Substitutions in a minibinder against Holliday junction resolvase

The binder covered a surface of Holliday junction resolvase made up of an exposed loop, the arginine-bearing helix that follows it, and neighboring strands carrying leucine and tryptophan side chains. In the starting design, an 83-residue minibinder, the loop after the first helix lay against the target's loop and helix, while the fourth helix ran across the strands. All structures and outcomes described here were computed, and none was tested experimentally.

Target sequence: MRDVPAQRRLPPPGPVTAGKPWTGQGLDDFTSWLGGTVYGEGLIYRGDADFEQLGPRGQITVVEFKKQGEKPVGRGQLAWLRARGRQDRTEVRIVRELTTDYDDPDRLVWFWNPLEPVKEAQELTLSHVAAWIDSRAYRPVQVD

Starting binder sequence: MSSTEDDIVELAEILGDDDFDIAEARRLLRPLLPEVDRGSVAEAADFLIERYKRRHPDAPTDDPEYVEANLNYVIKIIEEEER

The two are predicted to dock like this:
Amino acid sequence: MRDVPAQRRLPPPGPVTAGKPWTGQGLDDFTSWLGGTVYGEGLIYRGDADFEQLGPRGQITVVEFKKQGEKPVGRGQLAWLRARGRQDRTEVRIVRELTTDYDDPDRLVWFWNPLEPVKEAQELTLSHVAAWIDSRAYRPVQVD
Amino acid sequence: MSSTEDDIVELAEILGDDDFDIAEARRLLRPLLPEVDRGSVAEAADFLIERYKRRHPDAPTDDPEYVEANLNYVIKIIEEEER
Repeated sequence: MRDVPAQRRLPPPGPVTAGKPWTGQGLDDFTSWLGGTVYGEGLIYRGDADFEQLGPRGQITVVEFKKQGEKPVGRGQLAWLRARGRQDRTEVRIVRELTTDYDDPDRLVWFWNPLEPVKEAQELTLSHVAAWIDSRAYRPVQVD
Repeated sequence: MSSTEDDIVELAEILGDDDFDIAEARRLLRPLLPEVDRGSVAEAADFLIERYKRRHPDAPTDDPEYVEANLNYVIKIIEEEER
């Protein structure tokens, strides 16, 4: 008697309905269904970063901001941010509040490149972070 | 009152949890700082993970870099509070 190989099946849709395919209408319904679908094992992270920019030399800057009261960057998001940082011309930083004086531009943040060891994390002011972000967006200084 | 070892194990659990409450981690860590200090944050994270594994030998091994990142951040919060 010959063993029958396991038949490949479509994974069930996300938490809405098990075993049913996509049946919605319009692209907005489809993208909402995609975003809500969890297939379990293998999916590490689905989402986007809080801030992204494209600089004039094609450099990409990705920043994830966390308020002091927010949950930490989870393992899935961390893995995703690291994957983004390994892409050519791409820099990634995680920025987390250290103080809660929201009106102070000297407010301290924890500033970390997740591709570097944790000991390289820095304390910077938001003014320094803004300058760092702008330096990735500006044109080179012109020489007269 | 929980023992120091119970608090160390609870702190390790919290810092390894994707959904942990930072305020709770801060409250637990502040009195434990002398106990977990190993000369570096990386060594402190390894210490916490080892103590958690002793209490929970069947638990999956945590990512030490993840625990280290969370610990580093909470330490910095405490340091800024005490300036």

Each round altered the baseline, meaning the best design up to that point, and was compared with it. All substitutions were in the binder.

Round 1 changed alanine 69 to valine in the fourth helix, where the alanine rested against target Trp112. Predicted affinity increased, and Val69 entered the baseline. The valine kept that contact and also reached target Val118, suggesting that its branched side chain filled this hydrophobic patch more completely.

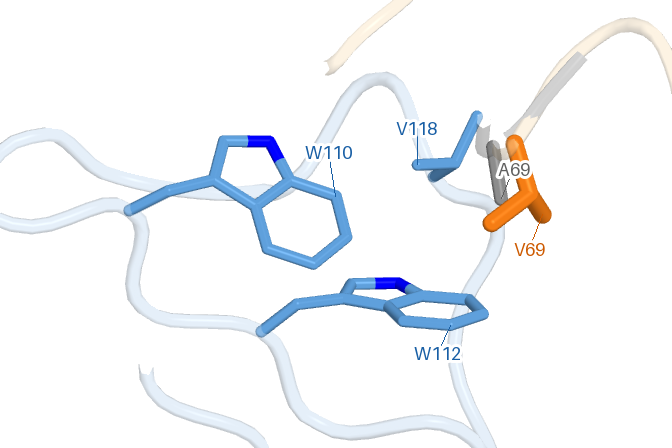
Alanine 69 to valine near target Trp110, Trp112 and Val118, with the old side chain in gray, the new one in orange and target residues in blue. Only one of the repeated predictions is pictured each time, with dashes for its possible hydrogen bonds; some don't hold up in repeat predictions, and the text doesn't count them.

Round 2 combined phenylalanine 20 to methionine, isoleucine 22 to glutamine and glutamate 68 to phenylalanine. Phe20, in the binder's loop, lay against target Pro72; Ile22, in the second helix, grazed the target loop; and Glu68, in the fourth, touched target Val118. The calculation strongly disfavored the variant. It yielded no reliable binding arrangement, and the loss could not be assigned to any one substitution.

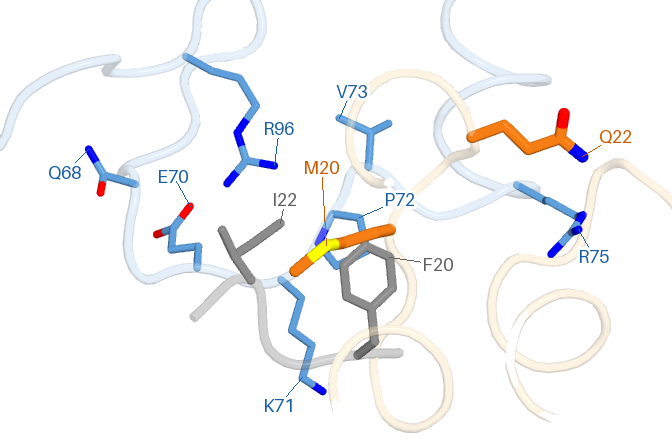
Isoleucine 22 to glutamine and phenylalanine 20 to methionine, superimposed on the earlier pose near target Glu70, Lys71 and Pro72.

Round 3 changed aspartate 17 to proline, at a loop position that only brushed target Pro72 and Arg75. The variant came out far behind in the prediction and could not be placed with confidence. Since the aspartate made so little contact, proline may have acted by distorting the loop's backbone.

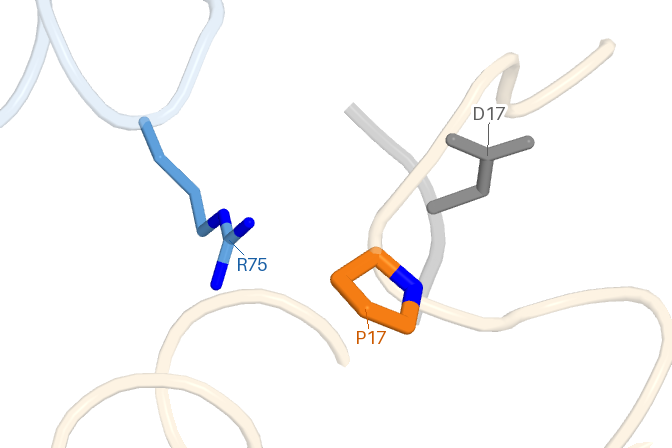
Aspartate 17 to proline near target Arg75.

Round 4 changed phenylalanine 20 to glycine, removing the ring that lay against target Pro72. The calculation favored this substitution, and it was carried forward. Gly20 itself hardly met the target, but binder Ile22 now settled against target Gly69 and Lys71, and binder Asn70 against target Pro72. A more flexible loop may have let these residues approach more closely.

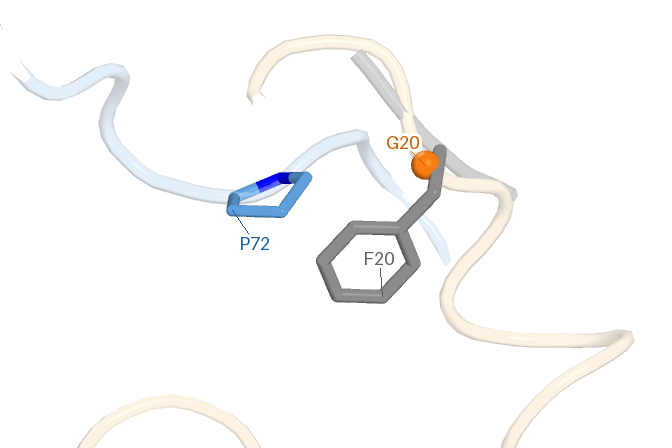
Phenylalanine 20 to glycine beside target Pro72.

Round 5 changed glycine 20 to leucine, where the glycine had only skimmed target Lys71 and Pro72. Predicted affinity fell sharply, and no dependable complex emerged. The loop possibly relied on a backbone shape that glycine adopts more easily than leucine.

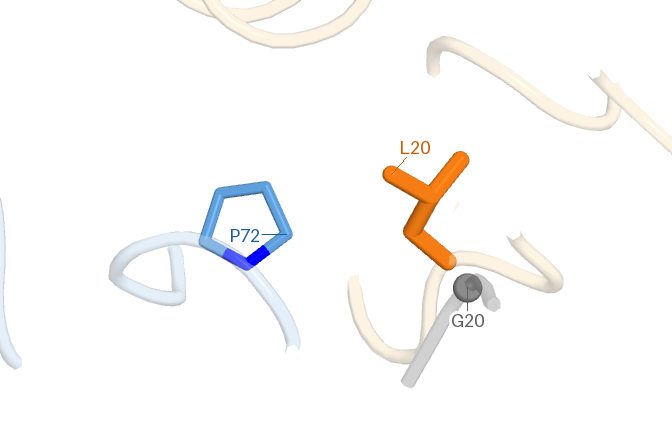
Glycine 20 to leucine beside target Pro72.

Round 6 changed isoleucine 22 to leucine. In the baseline, the isoleucine lay along the target loop from Gly69 through Pro72. The substitution was strongly disfavored by the calculation. Leucine retained only the Pro72 contact, and binder Asp19 no longer packed against target Lys71. The two side chains are equal in size, so the position of the branch probably mattered.

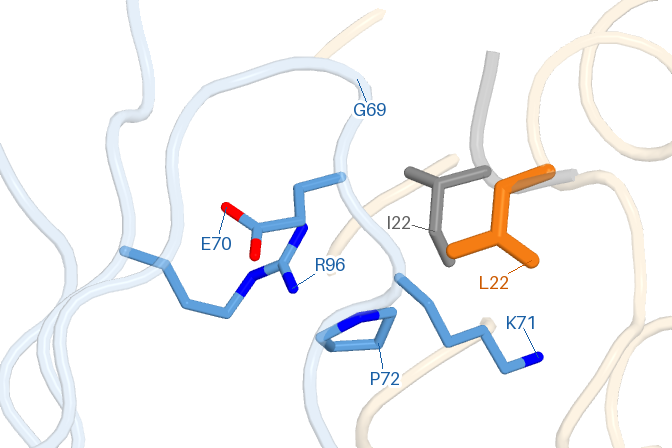
Isoleucine 22 to leucine near target Gly69, Glu70, Lys71 and Pro72.

Round 7 changed aspartate 19 to tyrosine. This loop aspartate lay against target Lys71 and formed a salt bridge with it. Predicted affinity decreased greatly, leaving the binder's placement uncertain. A bulky neutral ring cannot pair with lysine as a carboxylate does, which plausibly explained the loss.

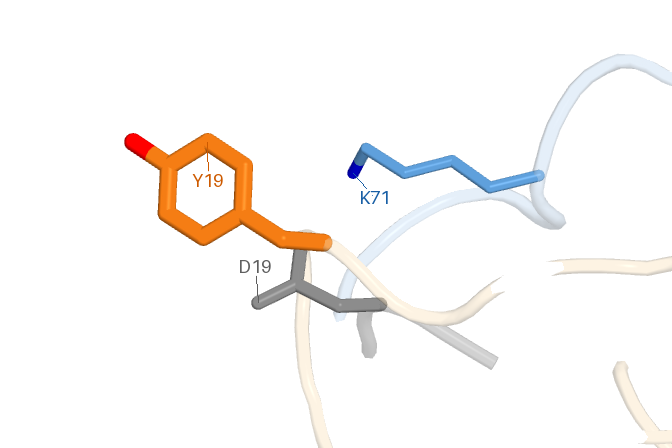
Aspartate 19 to tyrosine beside target Lys71.

Round 8 combined aspartate 18 to asparagine, aspartate 19 to leucine and glutamate 80 to aspartate. In the loop, Asp18 held target Arg75 through a salt bridge and a hydrogen bond to its backbone, and Asp19 paired with target Lys71. Glu80, in the fourth helix, touched target Leu98 and Thr99. The variant fell far behind in the prediction, with no trustworthy pose. Neutralizing two acids that faced basic residues was a likely cause, although the substitutions were not separated.

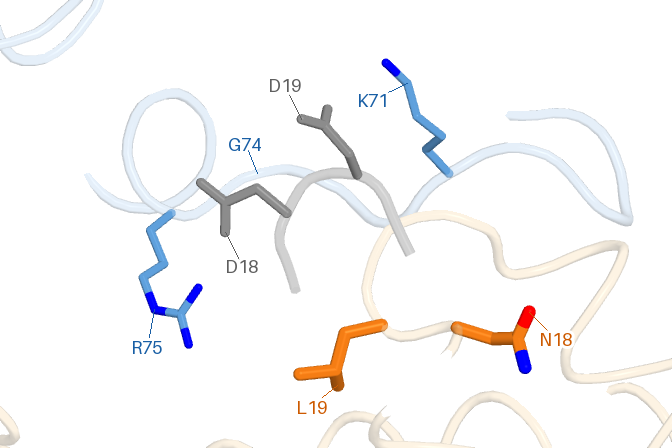
Aspartate 18 to asparagine and aspartate 19 to leucine, superimposed on the earlier pose near target Lys71, Gly74 and Arg75.

Round 9 changed aspartate 63 to leucine, glutamate 65 to histidine and tyrosine 66 to leucine, around the start of the fourth helix. The acids formed salt bridges with target Arg75 and Arg82, respectively, while Tyr66 leaned on target Arg75 and hydrogen-bonded to the backbone of target Val73. The calculation strongly disfavored the combination. Leu66 still touched the arginine, but both salt bridges and the hydrogen bond disappeared, and any of these losses could have contributed.

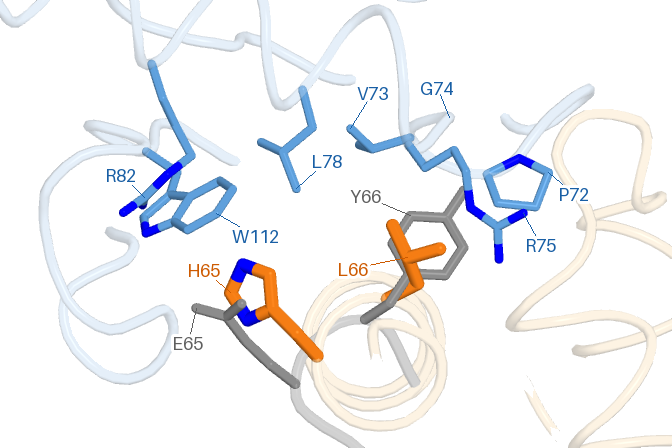
Tyrosine 66 to leucine and glutamate 65 to histidine near target Val73, Arg75 and Arg82.

Round 10 combined alanine 23 to glutamate, isoleucine 77 to leucine and glutamate 80 to lysine. Ala23, in the second helix, grazed target Gly69; in the fourth, Ile77 touched target Gln68, and Glu80 met target Leu98 and Thr99. Predicted affinity was essentially unchanged, and the baseline was retained. Lys80 formed a salt bridge with target Glu123 and Leu77 reached target Leu98, but binder Ile22 lost much of its hold on the target loop. Gains and losses may have canceled.

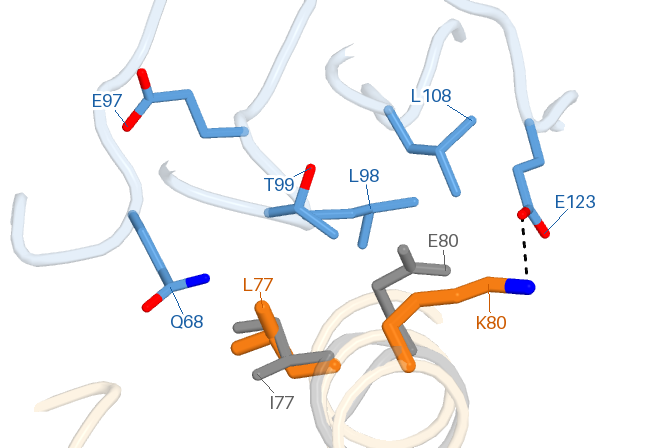
Glutamate 80 to lysine and isoleucine 77 to leucine near target Gln68, Leu98 and Glu123.

Round 11 changed glycine 20 to tryptophan, at the loop position skimming target Lys71 and Pro72. The variant came out behind in the prediction. Tryptophan rested on target Pro72, while binder Ile22 lost contact with target Glu70, Lys71 and Pro72. As with phenylalanine, a ring here appeared to make its contact at the expense of Ile22.

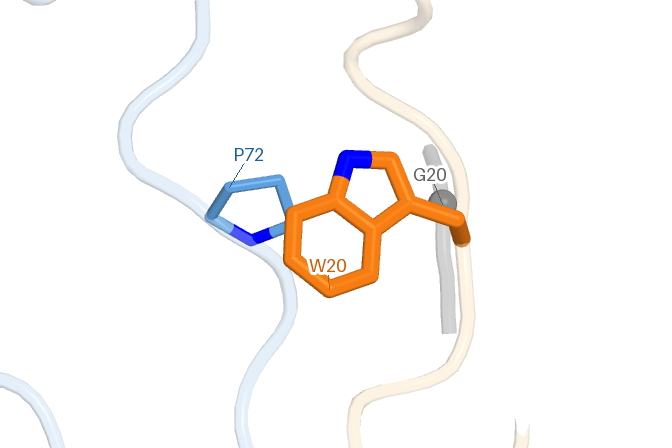
Glycine 20 to tryptophan beside target Pro72.

Round 12 changed glutamate 79 to valine in the fourth helix, where the glutamate sat near the like charge of target Glu123. Predicted affinity dropped steeply. Valine made no consistent contact, the binder shifted, and binder Lys76 lost its salt bridge to target Glu123. Removing a repulsion would ordinarily help, and the contacts did not explain why the binder moved.

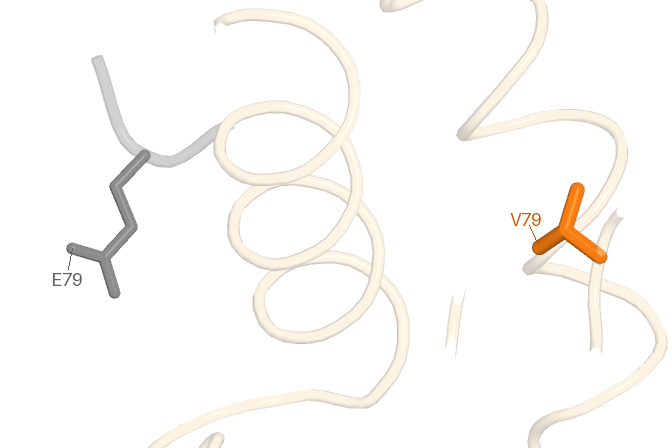
Glutamate 79 to valine, with the old binder superimposed on the new pose and no target residue close enough to be drawn.

Round 13 changed tyrosine 66 to phenylalanine. The tyrosine lay on target Arg75 and hydrogen-bonded to the backbone of target Val73. The variant was strongly disfavored by the calculation and had no well-defined position on the target. Because only the hydroxyl was removed, its hydrogen bond was probably an important anchor.

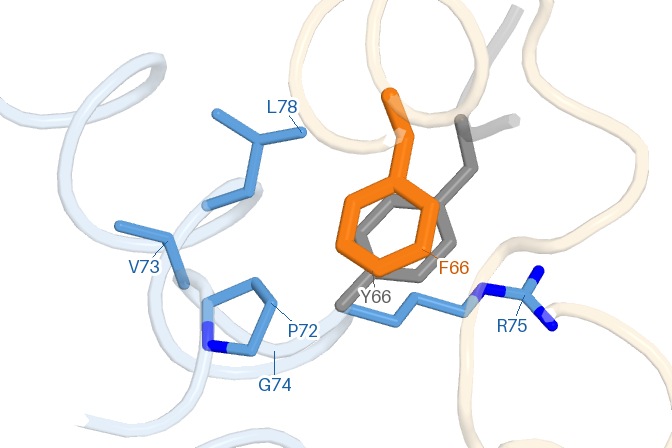
Tyrosine 66 to phenylalanine near target Val73, Gly74 and Arg75.

Round 14 combined aspartate 18 to glutamate, aspartate 63 to lysine and tyrosine 73 to lysine. Both aspartates paired with target Arg75. Tyr73, in the fourth helix, lay among target Arg96, Leu98 and Trp110 and hydrogen-bonded to the backbone of target Glu97. The variant came out far behind in the prediction, without a reliable complex. New positive charges near the arginines or the loss of the ring could have been responsible, but no single effect was isolated.

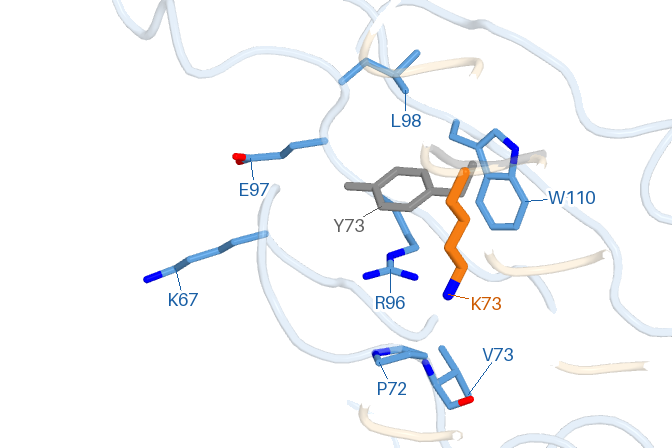
Tyrosine 73 to lysine, superimposed on the earlier pose near target Arg96, Glu97, Leu98 and Trp110.

Round 15 changed tyrosine 66 to histidine, replacing the ring that linked target Val73 and Arg75. Predicted affinity decreased greatly. Histidine still touched the arginine but made no hydrogen bond to the valine, and binder Gly16 lost its backbone hydrogen bond to target Arg75. The shorter polar ring apparently could not reach as far as the tyrosine hydroxyl.

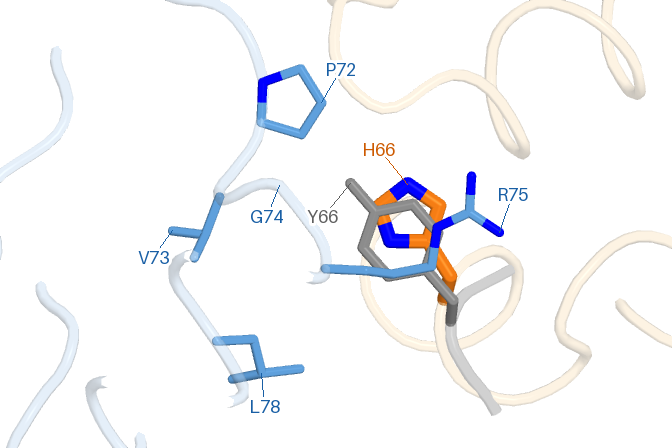
Tyrosine 66 to histidine near target Val73, Gly74 and Arg75.

Round 16 changed aspartate 18 to methionine. The aspartate touched target Gly74 and engaged both the charge and the backbone of target Arg75. The calculation strongly disfavored the substitution. Methionine kept only the Gly74 contact, and binder Ile22 lost most of its packing. The carboxylate seemed to fasten the loop in a way that a nonpolar side chain could not.

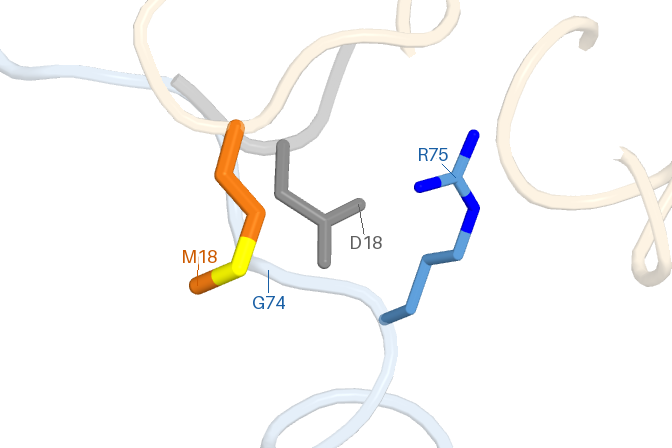
Aspartate 18 to methionine beside target Gly74 and Arg75.

Round 17 changed glycine 20 to proline, where the glycine lightly touched target Lys71 and Pro72. The variant fell far behind in the prediction, and its placement was unresolved. Proline and leucine both fared worse than the larger tryptophan, so size alone did not explain the preference for glycine, and backbone freedom probably contributed.

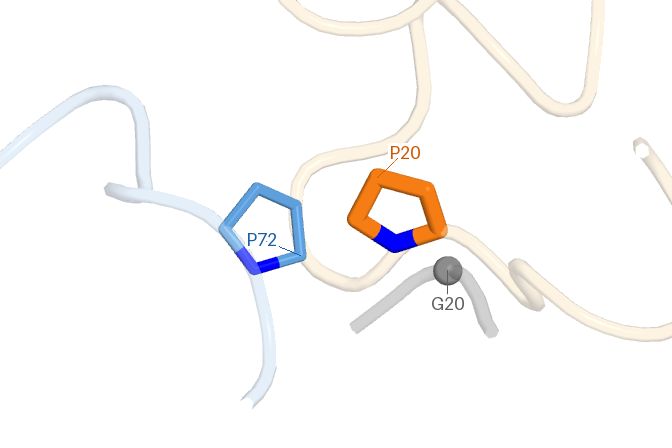
Glycine 20 to proline beside target Pro72.

Round 18 combined glycine 16 to asparagine, arginine 26 to leucine and glutamate 80 to valine. Gly16, in the first helix, hydrogen-bonded through its backbone to target Arg75; Arg26, in the second, grazed target Gln68; and Glu80 touched target Leu98 and Thr99. Predicted affinity increased, and all three substitutions were kept. Asn16 preserved the backbone bond and added another hydrogen bond to the arginine, Val80 lay against target Leu98 and Leu108, and Leu26 had no lasting contact. Binder Arg83 gained a salt bridge to target Glu123, although Ile22 gave up most of its loop contacts. The added hydrogen bond and the nonpolar match to the leucines may both have helped, but neither was tested alone.

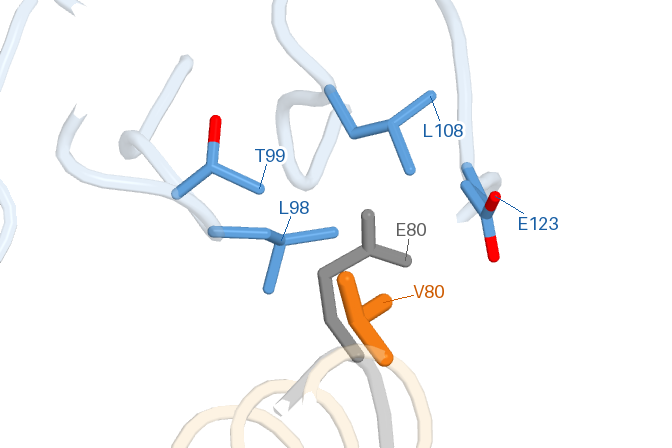
Glutamate 80 to valine near target Leu98, Thr99, Leu108 and Glu123.

The design from round 18 was the best overall. It carried Asn16, Gly20, Leu26, Val69 and Val80, had a confidently modelled interface, and came out far ahead of the starting design in the prediction.

Final binder sequence: MSSTEDDIVELAEILNDDDGDIAEALRLLRPLLPEVDRGSVAEAADFLIERYKRRHPDAPTDDPEYVEVNLNYVIKIIEVEER

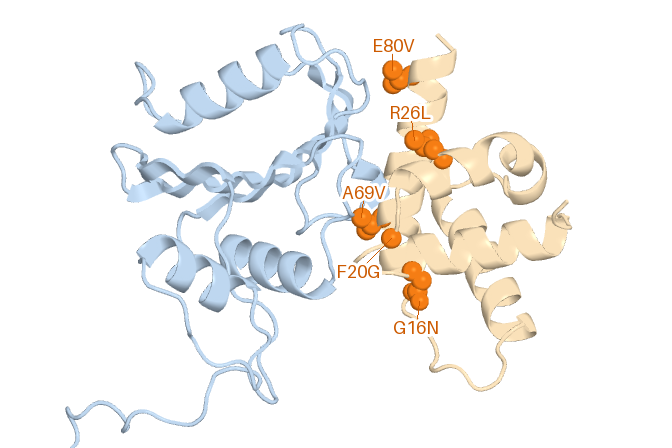
The final complex, with the target in pale blue, the binder in pale orange and side chains that differ from the start as orange spheres.

Taken together, the predictions favored a binder that met the target's basic loop and helix with acids and well-placed hydrogen bonds. Aspartates at binder positions 18 and 19 paired with target Arg75 and Lys71, and position 66 called for tyrosine, whose hydroxyl could reach the backbone of target Val73. Glycine was preferred at position 20 and isoleucine at 22. Across the strands and nearby surface, the predictions favored valine at 69 against target Trp112 and Val118. The best design also placed Tyr73 against target Leu98 and Trp110, and paired Lys76 and Arg83 with target Glu123, though these were not varied individually. Asn16 and Val80 were supported only as a group with Leu26.

The changes to avoid, by the same predictions, were proline at 17 or 20, bulky residues at 20, leucine at 22, loss of either loop carboxylate at 18 or 19, removal of the hydroxyl at 66, and valine in place of the glutamate at 79.